Scientist: The target is a toluene monooxygenase protein from Pseudomonadota, possibly a single domain, and the binder is an antibody Fv.

Target sequence: MALFPIIGRFEGDFVPHLCPVDTDDTMPVIAEKVAVHSVARRVPPNPDAQGYEVLVDGEVIAEDRTLGELNLAPLYWVDVRWKRA

Starting design: VH: QVQLQQSGPGLVKPSQTLSLTCGISGDPPPNSFLILNWLRQSPSRGLEWLGRTYINSNGQNDYAVSMKSRITINPDTSRNQFSLQLNSVTPEDTAVYYCARLEFSEEGEDMFVFDVWGRGTLVTVSS VL: QSVLTQPPSASGTPGQRVTISCSGSSSNSGRQLINWYQQVPGKPPKLLIYYDGTRSSGVSDRFSGSKSGTSASLAISGLQSEDEADYYCEAFDPRTRTWVFGGGTKLTVL

What is the site like?

Colleague: It is a largely hydrophobic surface of strands and loops, including L3 to I7, F14 to P20 and A73 to W77, with charged residues such as R9 and R42. The complexes are predicted, and every effect on binding is computed from them, not measured. HC and LC mark the binder's heavy and light chains, each numbered sequentially; unprefixed residues are the target's.

Scientist: Take HC P30→S, HC G59→L, HC D110→S and HC F112→N together. What happens?

Colleague: Originally HC P30 has no lasting contact, HC G59 grazes P74, HC D110 rests on L18 with a backbone hydrogen bond, and HC F112 meets I7. Computed binding goes up sharply, making this variant the baseline. HC L59 now covers F4, P5 and P74. HC S110 keeps L18 without the bond, HC N112 keeps I7, and the LC G30 backbone bonds to R9. Leucine's added hydrophobic contact plausibly helps, though no edit is isolated.

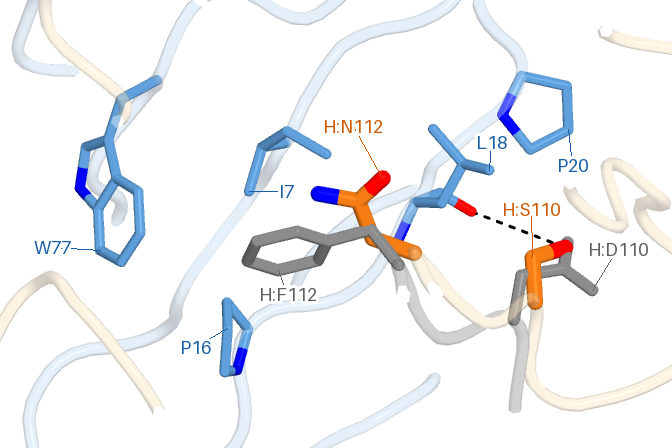
HC D110→S and HC F112→N beside I7, P16, L18, P20 and W77, with old side chains gray, new ones orange and target residues blue. Each close-up shows one of several predicted models, with close polar atoms joined by dashes; the discussion ignores those that don't recur across predictions.

Scientist: What about HC I35→F, HC E106→I, HC E109→Q and HC N112→V?

Colleague: HC I35 touches P5, HC E106 touches P20 and HC N112 touches I7, while HC E109 hydrogen-bonds to H17 and forms salt bridges with R41 and R42. The variant underperforms in silico, so the baseline stands. HC F35 adds L18 and L75, and HC I106 and HC V112 keep their partners, but HC Q109 only skims the target. Losing the charge pairing may outweigh the extra packing.

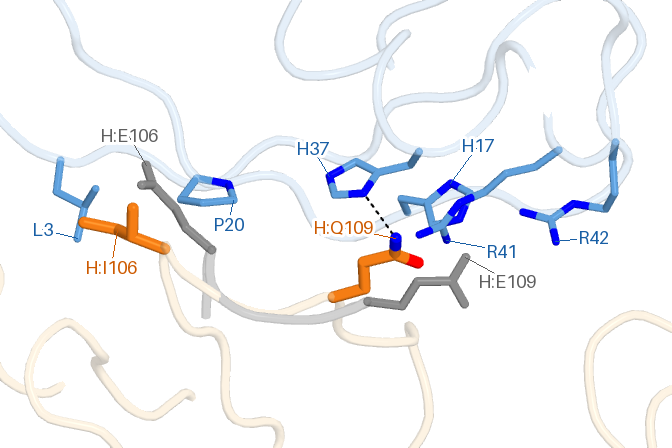
HC E109→Q and HC E106→I with L3, H17, P20, H37, R41 and R42.

Scientist: And HC R52→A with LC R97→L?

Colleague: Both arginines lie against L75, and LC R97 also contacts A73 and Y76 and hydrogen-bonds to the P74 backbone. Computed binding drops steeply, and both edits are discarded. No reliable pose emerges, so I can only infer that this loop favors at least one arginine's reach or polar tip.

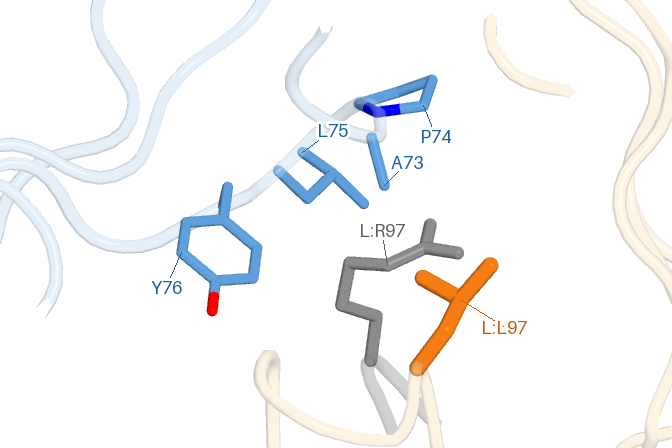
LC R97→L beside A73, P74, L75 and Y76.

Scientist: How do HC F33→T, HC I35→E, HC E106→K and LC R31→S fare?

Colleague: HC F33 covers L3 and P5, and the others touch P5, P20 and W77, respectively. This variant badly underperforms in silico and is dropped. The binder sits differently: HC T33 meets P74, HC E35 has no stable partner, HC K106 grazes A2, and LC S31 brushes V15, H17 and R42. Polar replacements probably suit the hydrophobic patch around P5 poorly.

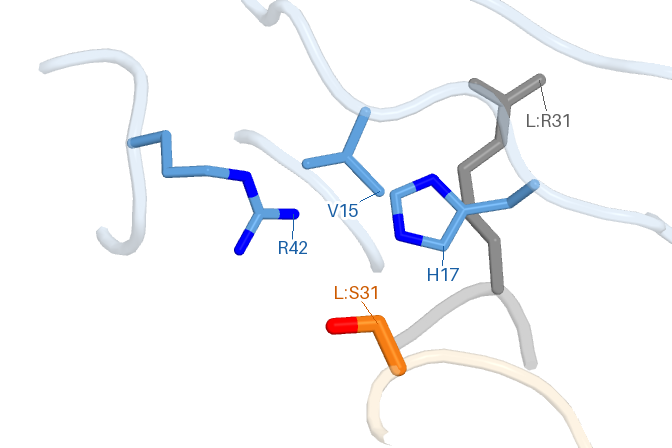
LC R31→S near V15, H17 and R42, with the old binder overlaid on the new pose.

Scientist: What does HC Y54→M do alone?

Colleague: The tyrosine, in CDR-H2, rests against P5 and P74. Computed binding goes down, so tyrosine stays. Methionine reaches both prolines, while elsewhere LC W99 gains L75 and LC Y51 loses P16. A flat aromatic ring may fit proline rings better than a flexible chain does.

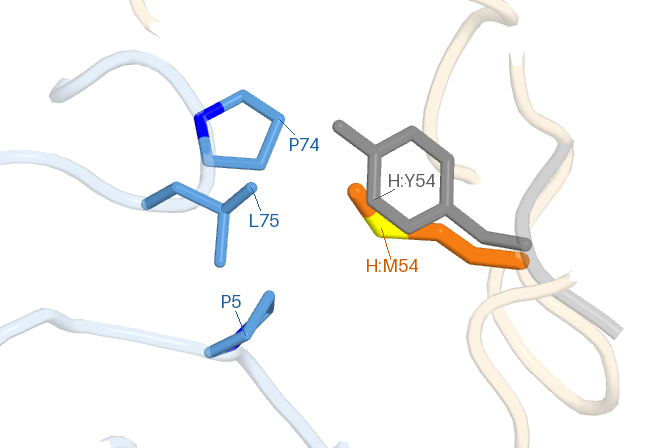
HC Y54→M beside P5, P74 and L75.

Scientist: Consider HC L102→I, HC N112→I, LC Q32→L and LC L33→I.

Colleague: HC L102 contacts L18, HC N112 contacts I7 and LC L33 contacts P16; LC Q32 has no regular partner. Computed binding is essentially unchanged, and the baseline remains. HC I112 adds L75 and LC I33 keeps P16, but HC I102 hardly reaches L18, and some packing on P5 and P16 disappears elsewhere. Gains and losses may cancel.

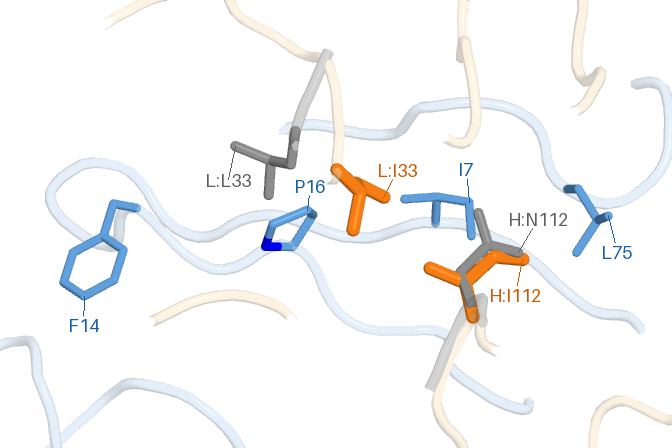
HC N112→I and LC L33→I with I7, F14, P16 and L75.

Scientist: And HC Y54→R?

Colleague: This replaces the same ring over P5 and P74. The variant underperforms greatly in silico and is set aside, with no dependable pose. Since methionine also falls short, the ring probably matters, and a charge seems still less welcome on this nonpolar patch.

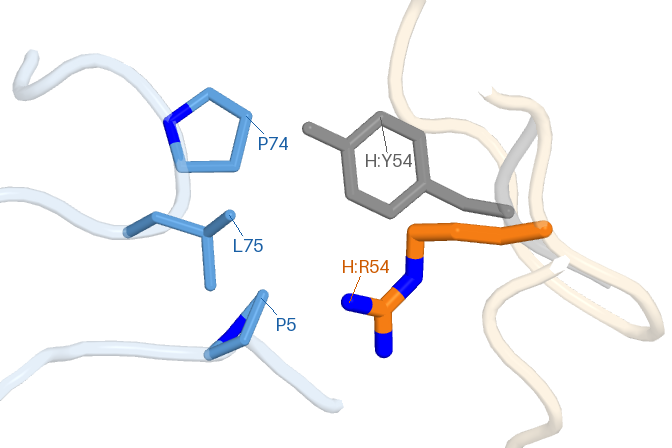
HC Y54→R, overlaid on the earlier pose, near P5, P74 and L75.

Scientist: What of HC L59→I with LC W99→V?

Colleague: HC L59 covers F4, P5 and P74, while LC W99 just brushes L75. Computed binding falls a long way, so neither edit is kept. Isoleucine retains leucine's partners, but valine has no steady contact, and the hydrogen bonds from LC R97 to P74 and LC G30 to R9 vanish. The bulky tryptophan may brace CDR-L3 despite touching little itself.

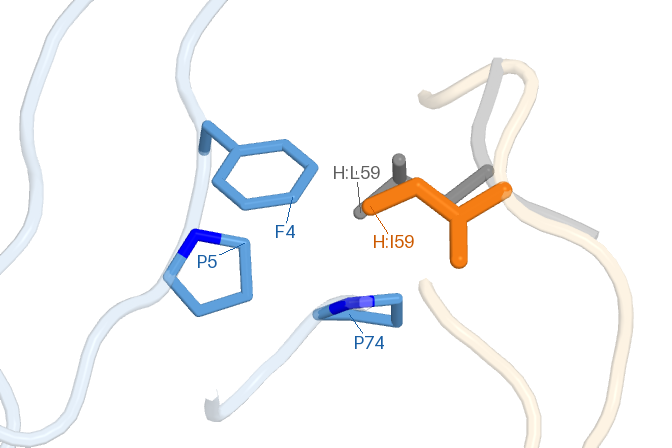
HC L59→I beside F4, P5 and P74.

Scientist: Suppose the edits are HC I35→M, HC R52→D, HC M111→W and LC G30→E.

Colleague: HC I35 meets P5, HC R52 meets L75, HC M111 grazes L18, and the LC G30 backbone bonds to R9. In silico, this variant falls far below the baseline, which stays. Its placement is too uncertain to read contacts. The charge reversal beside L75 is one suspect, but the edits cannot be separated here.

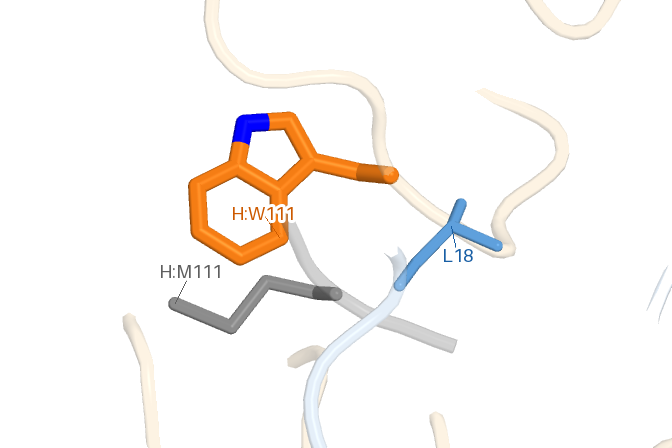
HC M111→W beside L18.

Scientist: How about HC F104→S and LC R97→W?

Colleague: HC F104, in CDR-H3, spans P5, L18, C19 and P20, and LC R97 lies along the A73 to Y76 loop. Computed binding goes down heavily, leaving no trustworthy pose, and the pair is dropped. Serine offers little hydrophobic surface and tryptophan lacks arginine's flexibility, so either could be responsible.

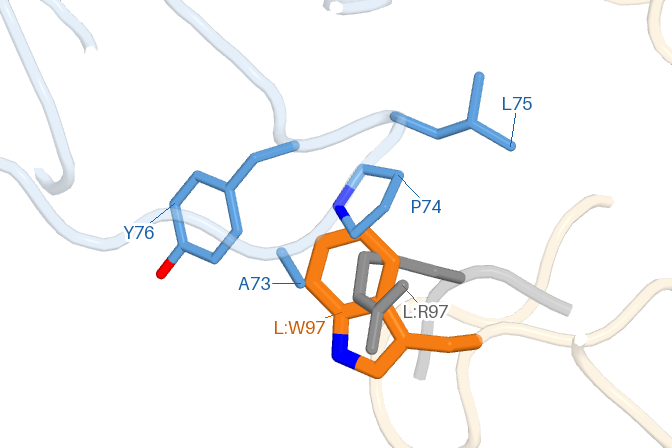
LC R97→W beside A73, P74, L75 and Y76.

Scientist: And HC L59→I paired with LC L33→Y?

Colleague: The HC leucine touches F4, P5 and P74, and the LC leucine touches P16. The variant comes out about level in silico and is not adopted. HC I59 keeps the same partners and LC Y33 adds V15, while the bond to R9 is lost. Isoleucine therefore looks tolerable, which points toward LC W99→V as the earlier pair's problem.

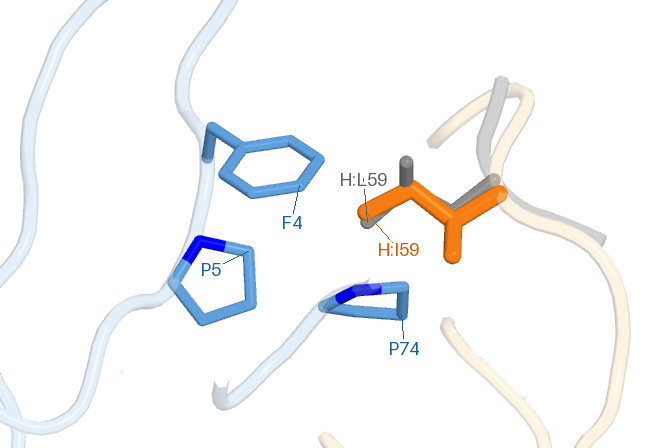
HC L59→I with F4, P5 and P74.

Scientist: What does LC G30→E do by itself?

Colleague: This CDR-L1 glycine bonds to R9 through its backbone. Computed binding goes up, and the edit joins the baseline. Glutamate makes the same bond, so the contacts don't explain the gain. Its charge might complement R9, but no salt bridge appears. The earlier combination containing it probably suffers from its other edits.

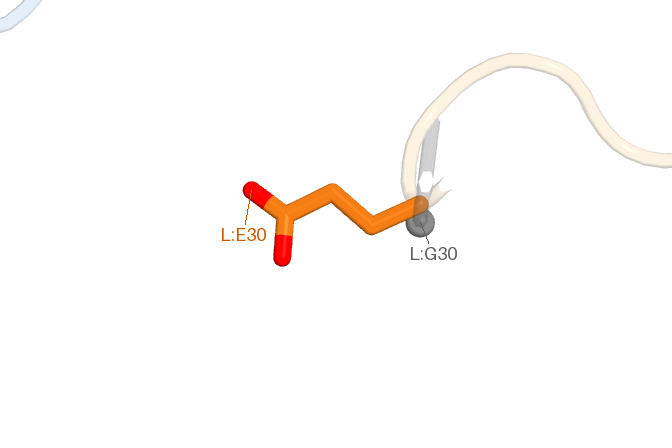
LC G30→E, with no target residue near enough to draw.

Scientist: Now take HC F33→L, HC I55→W, HC N112→A and LC S56→P.

Colleague: HC F33 covers L3 and P5, HC N112 touches I7, and the other two lack lasting contacts. The variant underperforms the new baseline in silico and is discarded. HC L33 keeps only P5, HC A112 leaves I7 and grazes L18, and HC W55 and LC P56 find no partner. The smaller side chains may leave the strands less well covered.

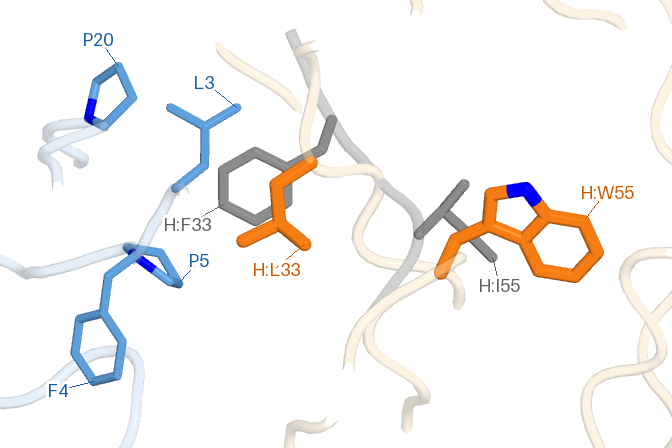
HC F33→L and HC I55→W with L3, F4, P5 and P20.

Scientist: What about HC E109→W?

Colleague: The glutamate bonds to H17 and pairs with R41 and R42. Computed binding declines, so it stays. Tryptophan merely brushes H17, and contacts with P5, P20 and R9 are lost elsewhere. A bulky neutral ring seems a poor match for this basic edge.

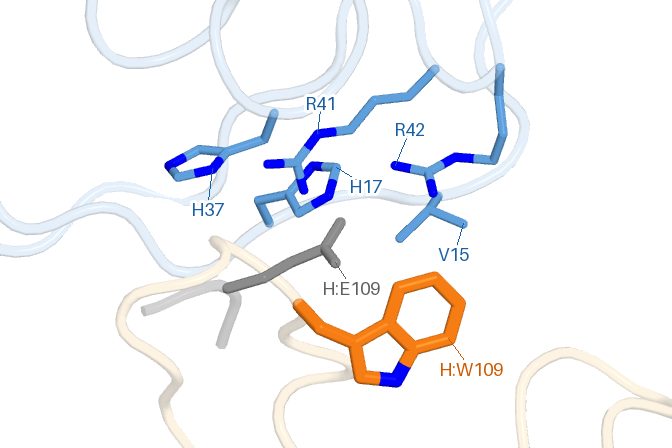
HC E109→W near V15, H17, H37, R41 and R42.

Scientist: And HC I55→F, HC L102→I, HC E109→D and HC N112→P?

Colleague: HC I55 has no stable partner, HC L102 meets L18, HC E109 engages H17, R41 and R42, and HC N112 meets I7. The variant underperforms by a wide margin in silico and is dropped, with no credible pose. Proline might distort CDR-H3, or the shorter aspartate might lack reach.

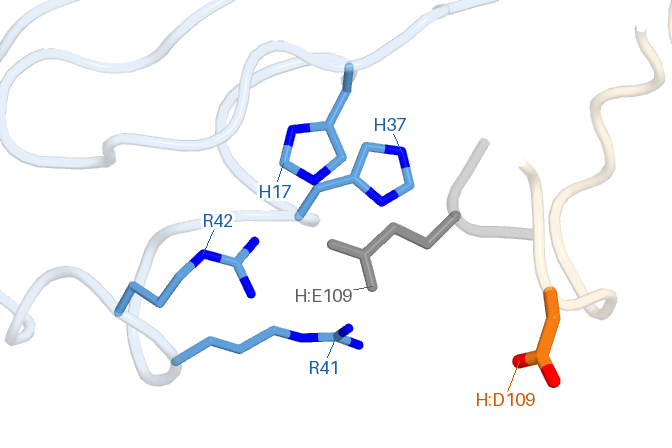
HC E109→D, overlaid on the earlier pose, near H17, H37, R41 and R42.

Scientist: How do HC E106→S and LC Q32→N fare?

Colleague: HC E106 lies against P20, and LC Q32 has no consistent contact. This variant outperforms the baseline in silico and replaces it. Serine keeps P20, and asparagine still has no partner. HC F104 gains L3 and F4 and LC L33 gains F14, while HC E109 loses H17 and R41. A smaller, neutral neighbor may let HC F104 settle closer, though neither edit is tested alone.

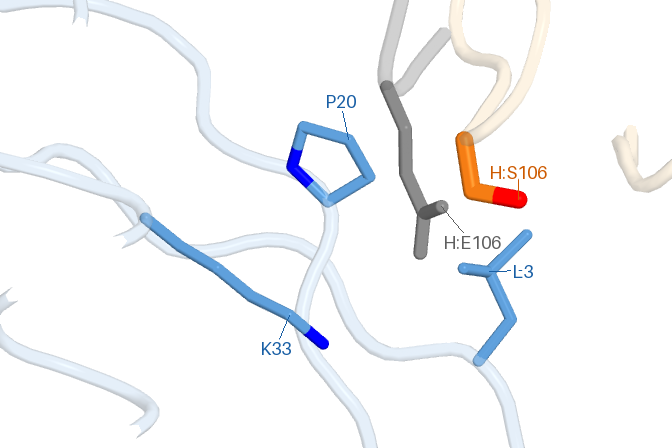
HC E106→S near L3, P20 and K33.

Scientist: Which design is best overall?

Colleague: That one, with computed binding far above the start. It carries HC P30→S, HC G59→L, HC E106→S, HC D110→S, HC F112→N, LC G30→E and LC Q32→N.

Final design: VH: QVQLQQSGPGLVKPSQTLSLTCGISGDPPSNSFLILNWLRQSPSRGLEWLGRTYINSNLQNDYAVSMKSRITINPDTSRNQFSLQLNSVTPEDTAVYYCARLEFSSEGESMNVFDVWGRGTLVTVSS VL: QSVLTQPPSASGTPGQRVTISCSGSSSNSERNLINWYQQVPGKPPKLLIYYDGTRSSGVSDRFSGSKSGTSASLAISGLQSEDEADYYCEAFDPRTRTWVFGGGTKLTVL

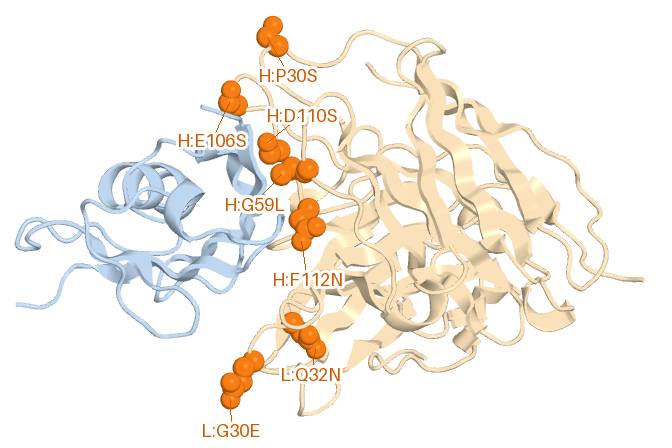
The final complex, target pale blue and binder pale orange, with side chains that differ from the start as orange spheres.

Scientist: So what does this target want?

Colleague: The predictions favor broad hydrophobic coverage: aromatic rings at HC F33, HC Y54 and HC F104, and an aliphatic chain at HC L59, spread over L3 to P5, L18, P20 and P74. They favor keeping HC R52, LC R97 and LC W99 around L75, while LC L33 covers F14 to P16. Small polar residues fit at HC S106, HC S110 and HC N112, and an acid at LC E30. Much of this rests on grouped edits.

They disfavor shrinking those rings, putting charge against P5, or replacing the arginines beside L75. They also prefer HC E109 to tryptophan, although its salt bridges seem dispensable, since in the final model it is LC D52 that pairs with R42.